Q: The site on this 4Fe-4S dicluster domain-containing protein, from a Candidatus Lokiarchaeota archaeon, mixes greasy side chains with glutamines and positive charges. How does a binder cover the former while keeping the polar groups satisfied? The starting point is a 91-residue minibinder.

Target: MKRLKINEKRCTGCTQCILVCPINLQIEPKLKQGVIPPKKDSKTDLIMRVINGKTTLIHPEYCYNKDFDFECERCVKICPTGAFQIIDEE

Starting binder: SDEDRAKYKQLYKKFKKKFGLSDFDADHIANSALAIMKQLGVSQKLAVKAFNKAVNKHADELKQTDDIDEKIDIKQKIHKDGYDEIERELS

Folding the sequences together gives this model.
């Protein structure tokens, strides 16, 4: 089973991953560069947000083996520092 | 850091103006250049020189595509070409 992980030490907080994520866009279709996404209930929040200058994974379980049922590498590919990994667990 | 933010703003403005990039694309390219500068410990002057060449190779394609996955692939090519050009200049 694949799982999304982030190395926060590499993250610059550029928000590129947040803006391209199809799960984030499904939850908040009006994501914009330079605009903090609206607060949401923790159970229905974005898969990831910038918190304290770093991208934080709120719902990494939505990737690959969740109700969205798709495979995606956008955040891995777009990250300029290579902070994201897709790891096989199990 | 405040220093990294200042460098980011300078890189963003230079690449956006020079290549007529969207805010989204200019943001990525500026972050890409800054990340490599920190990784390799090189000057902003060298990074700008290298990324001008790397971006110039792909800028028309990047600006003409609306598909986000294609844009990501082009940005990866720019990142790789910028990195390779910096290494070439150091050798």
């Amino acid at each position: 089973m694949k799982r999304l992980k982030i190395n926060e030490k590499r993250c610059t907080g550029c928000t590129q991953c947040i803006l391209v994520c199809p799960i984030n866009l499904q939850i908040e279709p009006k994501l914009k560069q330079g605009v903090i996404p609206p607060k949401k209930d923790s159970k229905t929040d974005l898969i990831m947000r910038v918190i304290n200058g770093k991208t934080t994974l709120i719902h990494p379980e939505y990737c690959y083996n969740k109700d969205f049922d798709f495979e995606c590498e956008r955040c891995v590919k777009i990250c300029p520092t290579g902070a994201f990994q897709i790891i096989d667990e199990e | 850091s405040d220093e990294d933010r200042a460098k980011y703003k300078q890189l963003y403005k230079k690449f956006k103006k020079k290549f007529g990039l969207s805010d989204f694309d200019a943001d990525h390219i500026a972050n890409s250049a800054l990340a490599i500068m920190k990784q390799l410990g090189v000057s902003q002057k060298l990074a700008v020189k290298a990324f001008n060449k790397a971006v110039n190779k792909h800028a028309d394609e990047l600006k003409q595509t609306d598909d986000i996955d294609e844009k990501i692939d082009i940005k990866q090519k720019i990142h790789k070409d910028g990195y390779d050009e910096i290494e070439r200049e150091l050798s």

A: Every structure and binding outcome here is a computed prediction, with no experiment behind it. The binder begins with helix 2 lying against target C14, Q16, L19, V20, Q33, I78 and P80, while helix 4 meets target V20, R74, K77 and I78. Each design is compared with the reference, meaning the best design so far.

Q: Binder D69, in helix 4, forms a salt bridge with target R74. What does D69L do?

A: It is predicted to impair binding severely, so the starting binder remains the reference. No reliable bound arrangement emerges, which leaves the new contacts unknown. A greasy side chain may be poorly tolerated beside this charged patch.

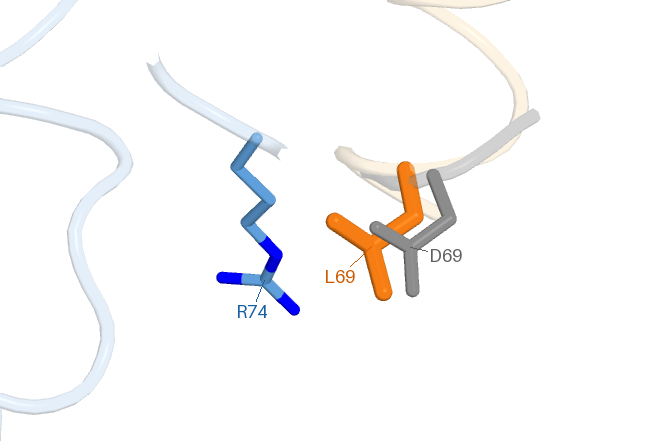
D69L is overlaid on the earlier pose beside target R74, with the old side chain gray, the new one orange and target residues blue. In every panel, a dashed line is a polar contact in that particular model; some don't hold up in repeat predictions, and the text doesn't count them.

Q: What about D4Y in helix 1, where the aspartate has no lasting contact with the target?

A: The modelled interface improves, and this design becomes the reference. Y4 rests against target T12, although binder D27 loses target Q33 and binder N31 loses target C14. The larger side chain probably spans a gap that aspartate cannot.

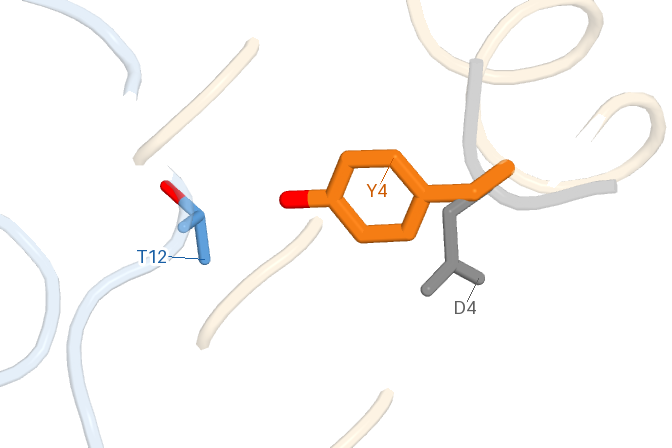
D4Y is shown with target T12.

Q: Binder D27 hydrogen-bonds to target Q16, and binder I72 sits against target V20, R74, K77 and I78. How does D27S/I72V fare?

A: It is expected to be a weaker binder, and neither replacement is kept. S27 bonds to target Q33 instead of Q16, and V72 no longer reaches target R74. Either shortening could be responsible, despite a new hydrogen bond from binder K75 to target Q16.

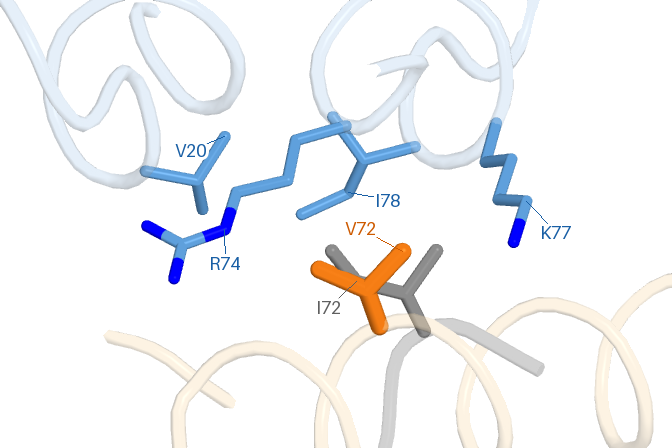
I72V is shown among target V20, R74, K77 and I78.

Q: And D27N alone, at that helix 2 aspartate bonded to target Q16?

A: This replacement is predicted to improve binding greatly, and it joins Y4 in the reference. N27 keeps the bond and also lies against target Q33. Elsewhere, binder D23 meets target Q33, while binder N31 and K75 hydrogen-bond to target T12 and Q16, respectively. A neutral amide can both donate and accept hydrogen bonds and is easier to bury than a carboxylate, which may suit these glutamines.

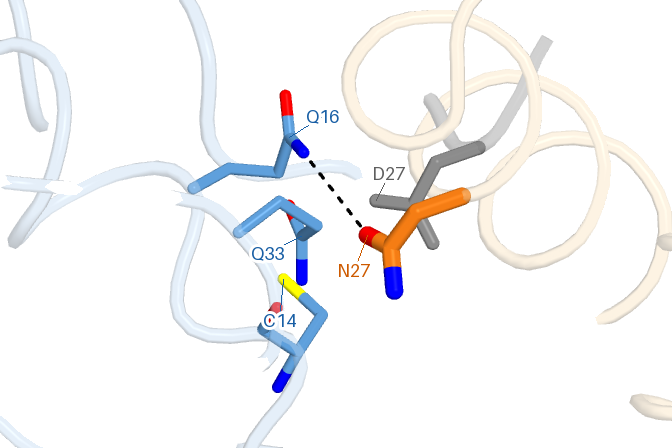
D27N is shown with target C14, Q16 and Q33.

Q: I72L swaps in an isomer where the binder touches target V20, R74, K77 and I78. What follows?

A: The modelled interface deteriorates sharply, so I72 stays. Leucine retains target R74 and I78 but misses V20 and K77, and target Q16 loses its hydrogen bonds to binder K75 and the binder F24 backbone. Since size and greasiness hardly change, the position of the branch probably matters.

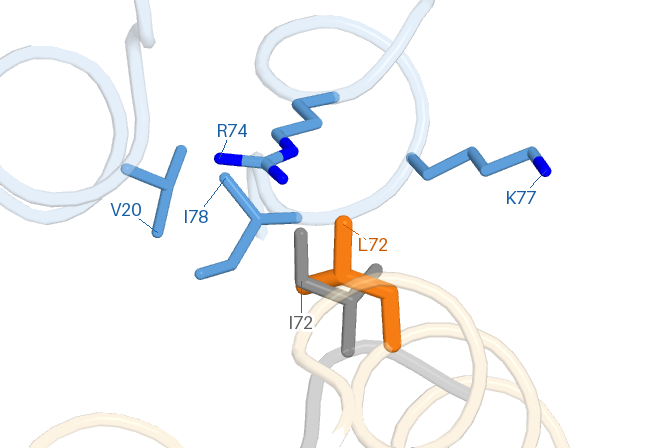
I72L is shown among target V20, R74, K77 and I78.

Q: In helix 2, H28 touches target Q16 and I78 and bonds to the I78 backbone. Binder N31 bonds to target T12 and touches C14 and P80. What does H28Y/N31H give?

A: An expected stronger binder, which becomes the reference. Y28 gives up the backbone bond but covers target P80 as well as Q16 and I78, while H31 keeps the asparagine's partners. Binder K75 now also leans on target I78, and binder H79 on target P80. The larger rings may fill this region better, though their separate contributions are unknown.

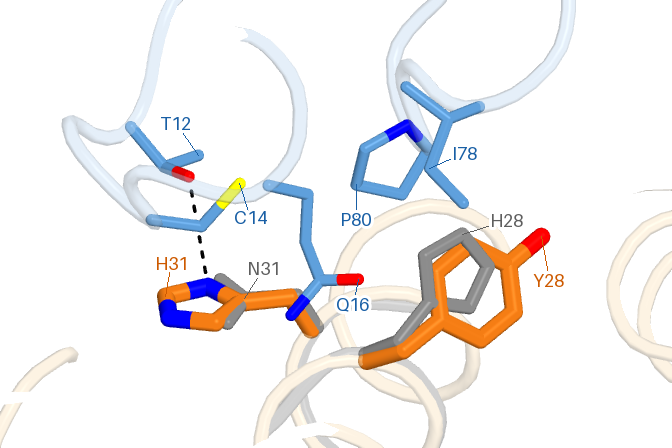
H28Y/N31H is shown with target T12, C14, Q16, I78 and P80.

Q: With binder Y28 spanning target Q16, I78 and P80, what happens with Y28V?

A: Binding is predicted to be heavily impaired, and the reference keeps Y28. Valine contacts target Q16 and I78 but falls short of P80, and binder H31 loses its bond to target T12. A small branched side chain seems unable to replace the ring's broad surface.

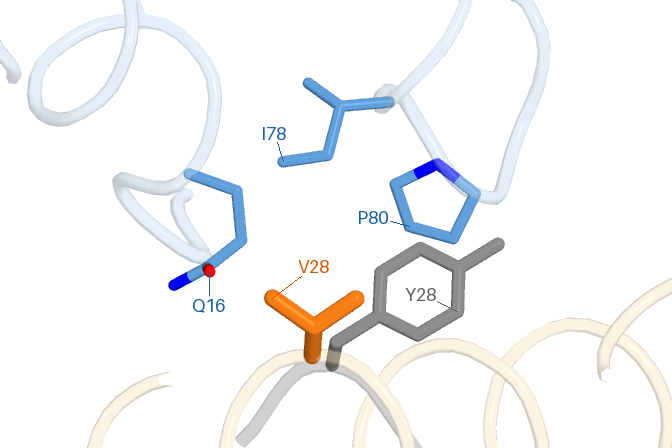
Y28V is shown with target Q16, I78 and P80.

Q: Y28L puts a longer aliphatic side chain in place of that same tyrosine. How does it compare with the reference?

A: It too is expected to be a much weaker binder and is set aside. L28 touches only target I78, and binder F24 loses hold of target Q16. Together, these designs suggest that greasiness is insufficient here without the reach or flat shape of tyrosine.

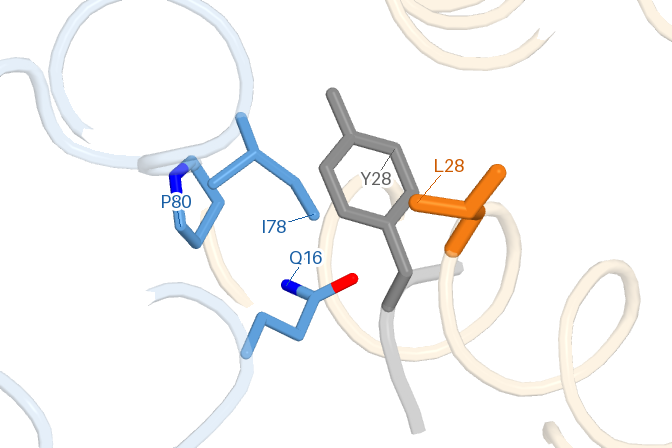
Y28L is shown with target Q16, I78 and P80.

Q: Binder Q76, in helix 4, lies against target K77 and hydrogen-bonds to its backbone. What about Q76N?

A: Predicted binding is essentially unchanged, and the reference keeps Q76. The shorter amide only grazes target K77, so the original hydrogen bond appears to contribute little overall.

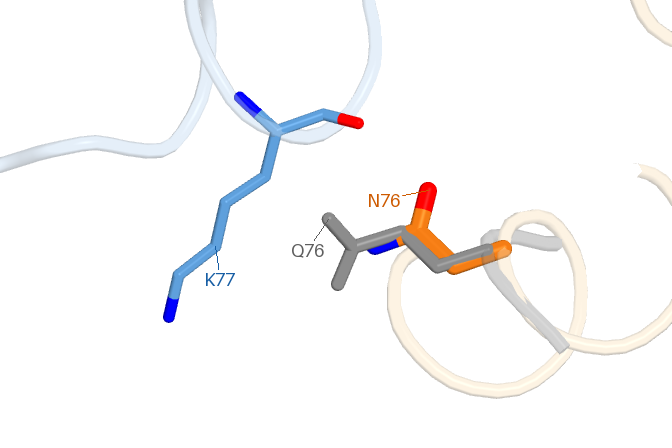
Q76N is shown beside target K77.

Q: Binder S32, in helix 2, just brushes target P80. What does S32G do?

A: It is predicted to impair binding, so serine stays. Glycine brushes target P80 too, and binder N27 even gains a bond to the target C14 backbone, so the contacts do not explain the result. Glycine's flexibility might destabilize the helix.

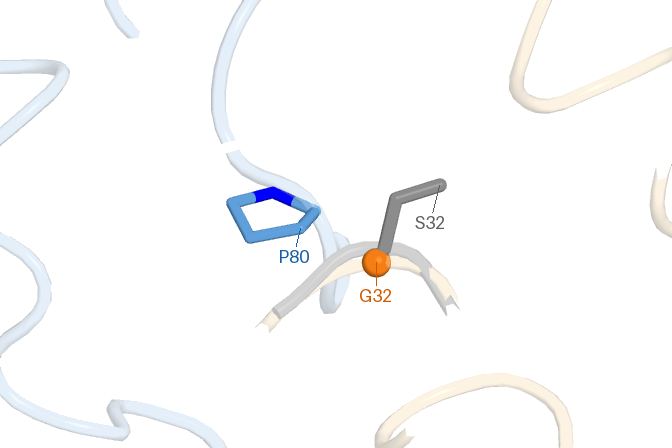
S32G is shown beside target P80.

Q: I72Y/D73Y replaces the isoleucine against target V20, R74, K77 and I78, plus an aspartate that skims target K77. What is the result?

A: The modelled interface deteriorates badly, and both replacements are dropped. The binder has no dependable placement from which to read contacts. Tyrosine may be too bulky at position 72, but this pair cannot establish that.

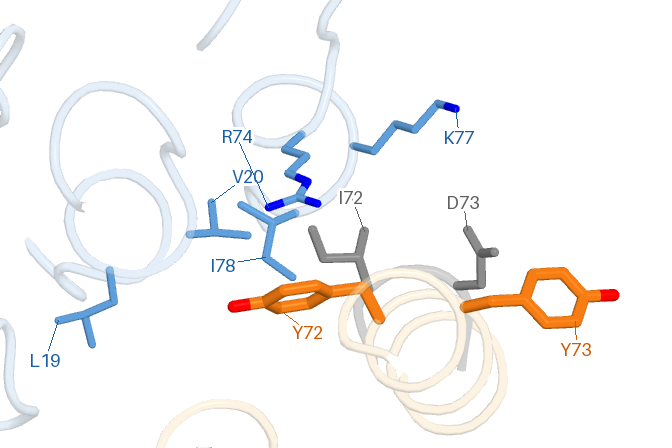
I72Y/D73Y is shown with target L19, V20, R74, K77 and I78.

Q: What if only that isoleucine changes, with I72F facing the same target residues?

A: A far weaker binder is expected, and the reference stands. Again no convincing complex forms in the prediction. With binder D73 untouched, a ring at position 72 is enough to cause trouble, plausibly by crowding a space that fits isoleucine.

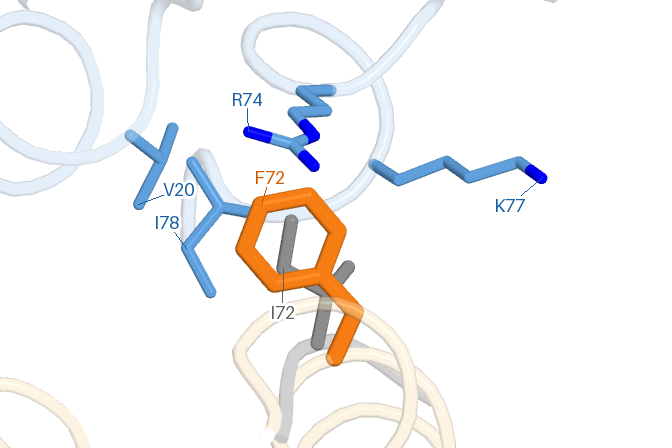
I72F is shown among target V20, R74, K77 and I78.

Q: Binder Y4 rests on target T12, and binder H79, in helix 4, on target P80. How does Y4V/H79T do?

A: The pair is predicted to impair binding and is not carried forward. Neither smaller residue maintains contact with the target. Lost reach toward the target's loops is the likely cause, though the cost cannot be assigned to one position.

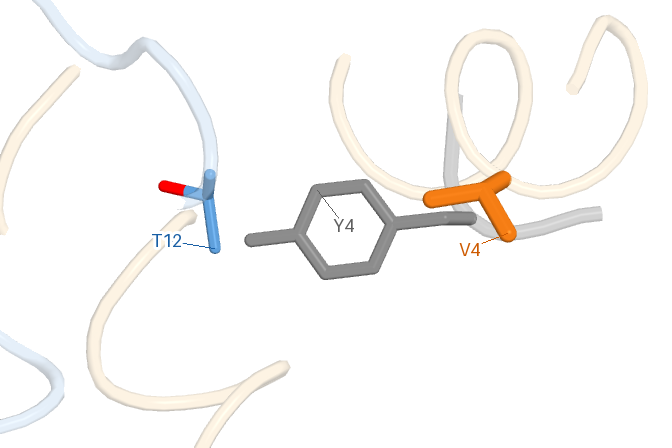
Y4V is shown with target T12.

Q: D69Q puts a neutral amide where the binder forms its salt bridge with target R74. What happens?

A: Predicted binding stays about level, and D69 remains in the reference. Q69 makes only glancing contact with target R74 and K77. The salt bridge therefore looks dispensable, and the trouble with D69L more likely comes from leucine itself than from the missing charge.

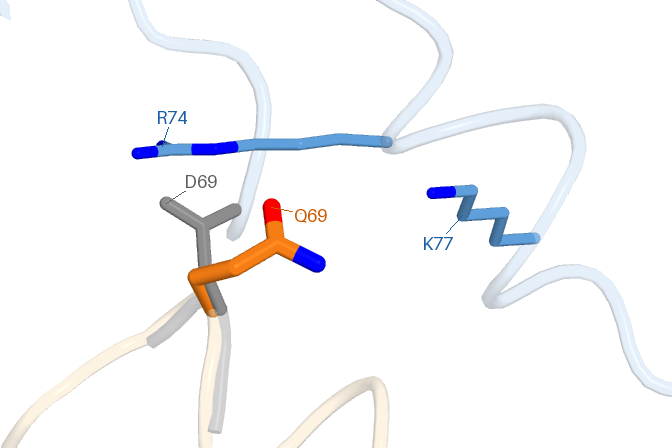
D69Q is shown beside target R74 and K77.

Q: Binder Y4 touches target T12. Binder F24, in helix 2, covers target Q16, L19 and V20, and its backbone bonds to that glutamine. What about Y4R/F24L?

A: The modelled interface deteriorates, leaving the reference as it is. R4 still touches target T12. L24 keeps target Q16 and L19 and adds contact and a backbone hydrogen bond with Q33, but loses V20. Uncovering that greasy valine may be the cost, although the arginine could also contribute.

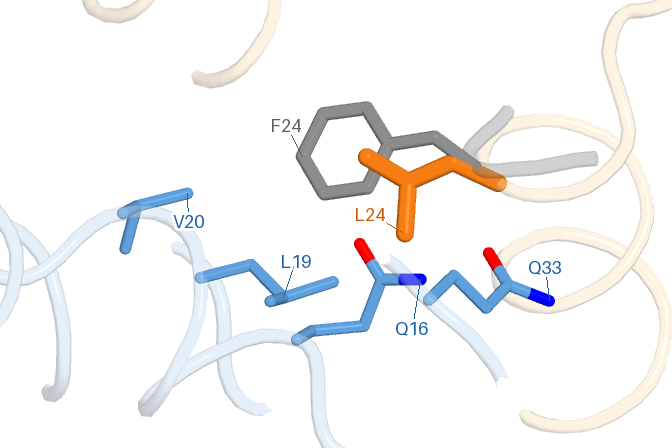
F24L is shown with target Q16, L19, V20 and Q33.

Q: Binder S32 grazes target P80, while binder K75 bonds to target Q16 and lies along I78. What does S32P/K75G do?

A: It is predicted to impair binding greatly and is discarded. P32 settles against target P80, but G75 makes no stable contact, and binder F24 separates from target Q16. Both proline and glycine tend to disrupt helices, so a distorted scaffold may compound the loss of the lysine.

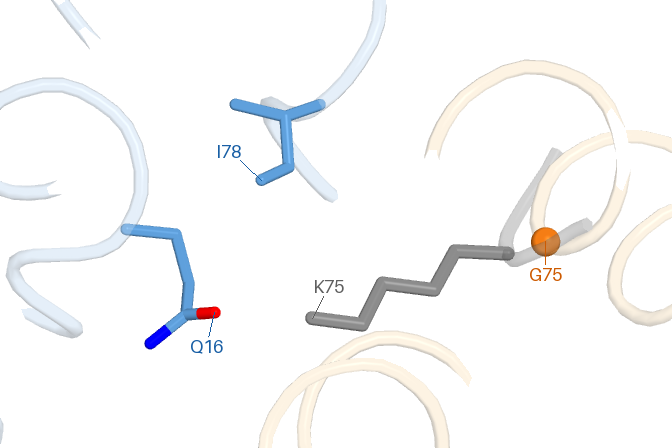
K75G is shown with target Q16 and I78.

Q: And I72K, at the isoleucine surrounded by target V20, R74, K77 and I78?

A: This design is expected to be a much weaker binder, so isoleucine is retained. No trustworthy pose is found. Lysine would presumably bring a positive charge against greasy side chains and close to the target's own positive charges.

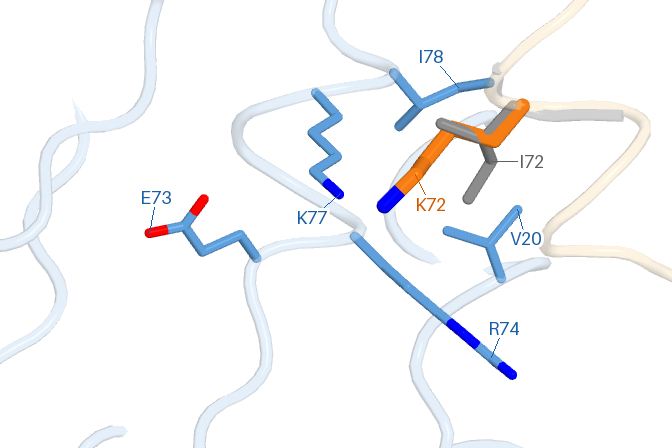
I72K is overlaid on the earlier pose among target V20, E73, R74, K77 and I78.

Q: Binder F24 covers target Q16, L19 and V20, and binder I68, in helix 4, touches target V20 and R74. How does F24T/I68D fare?

A: The modelled interface deteriorates greatly, and neither replacement is adopted. T24 only skims target Q16, L19 and G34. D68 forms salt bridges with target K32 and R74, but neither new residue covers target V20, and binder Y28 loses target P80. The new charge pairs apparently cannot repay the lost nonpolar packing, though the two replacements are not separated.

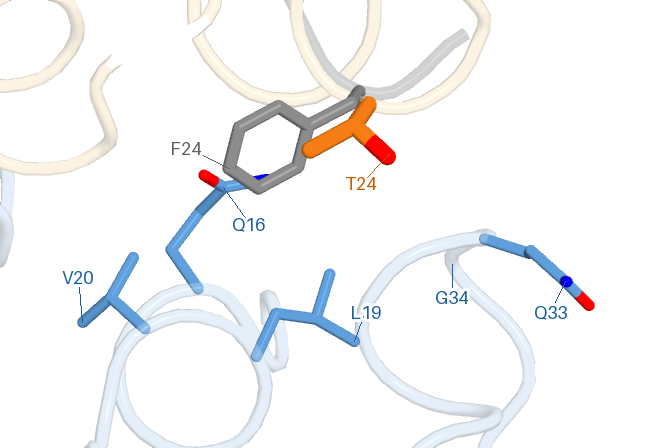
F24T is shown with target Q16, L19, V20, Q33 and G34.

Q: Which design is best overall?

A: The one carrying D4Y/D27N/H28Y/N31H. It is expected to be a far stronger binder than the start, and its interface is predicted with confidence.

Its sequence: SDEYRAKYKQLYKKFKKKFGLSDFDANYIAHSALAIMKQLGVSQKLAVKAFNKAVNKHADELKQTDDIDEKIDIKQKIHKDGYDEIERELS

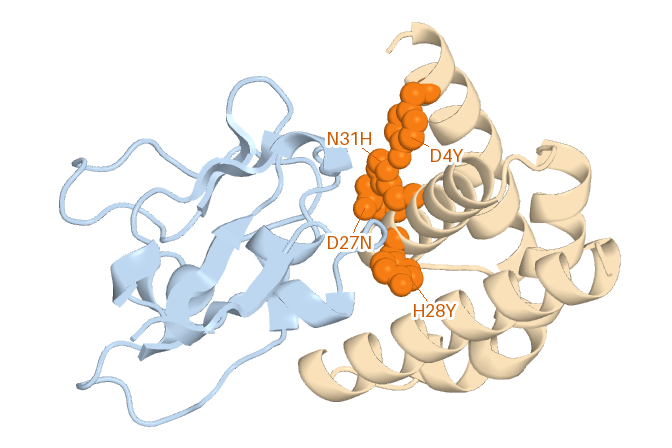
The whole final complex shows the target in pale blue and the binder in pale orange, with the D4Y/D27N/H28Y/N31H side chains as orange spheres.

Q: What does this target want from a binder?

A: The predictions favor closely fitted nonpolar packing from helices 2 and 4, with polar partners around it. At binder position 72 they favor isoleucine, against target V20, R74, K77 and I78. At 28 they favor tyrosine reaching target P80, and at 27 neutral asparagine between target Q16 and Q33. Binder Y4 usefully extends the interface to target T12.

On the less direct evidence of paired replacements, they also favor binder F24 and I68 over target V20, binder H31 and H79 against target P80, and binder K75 bonded to target Q16. There is more freedom at binder positions 69 and 76, where glutamine and asparagine, respectively, are tolerated.

The predictions argue against leucine, aromatic rings or lysine at binder position 72, smaller aliphatic side chains at 28, leucine at 69 and glycine at 32, and probably against other helix-breaking residues in the contacting helices.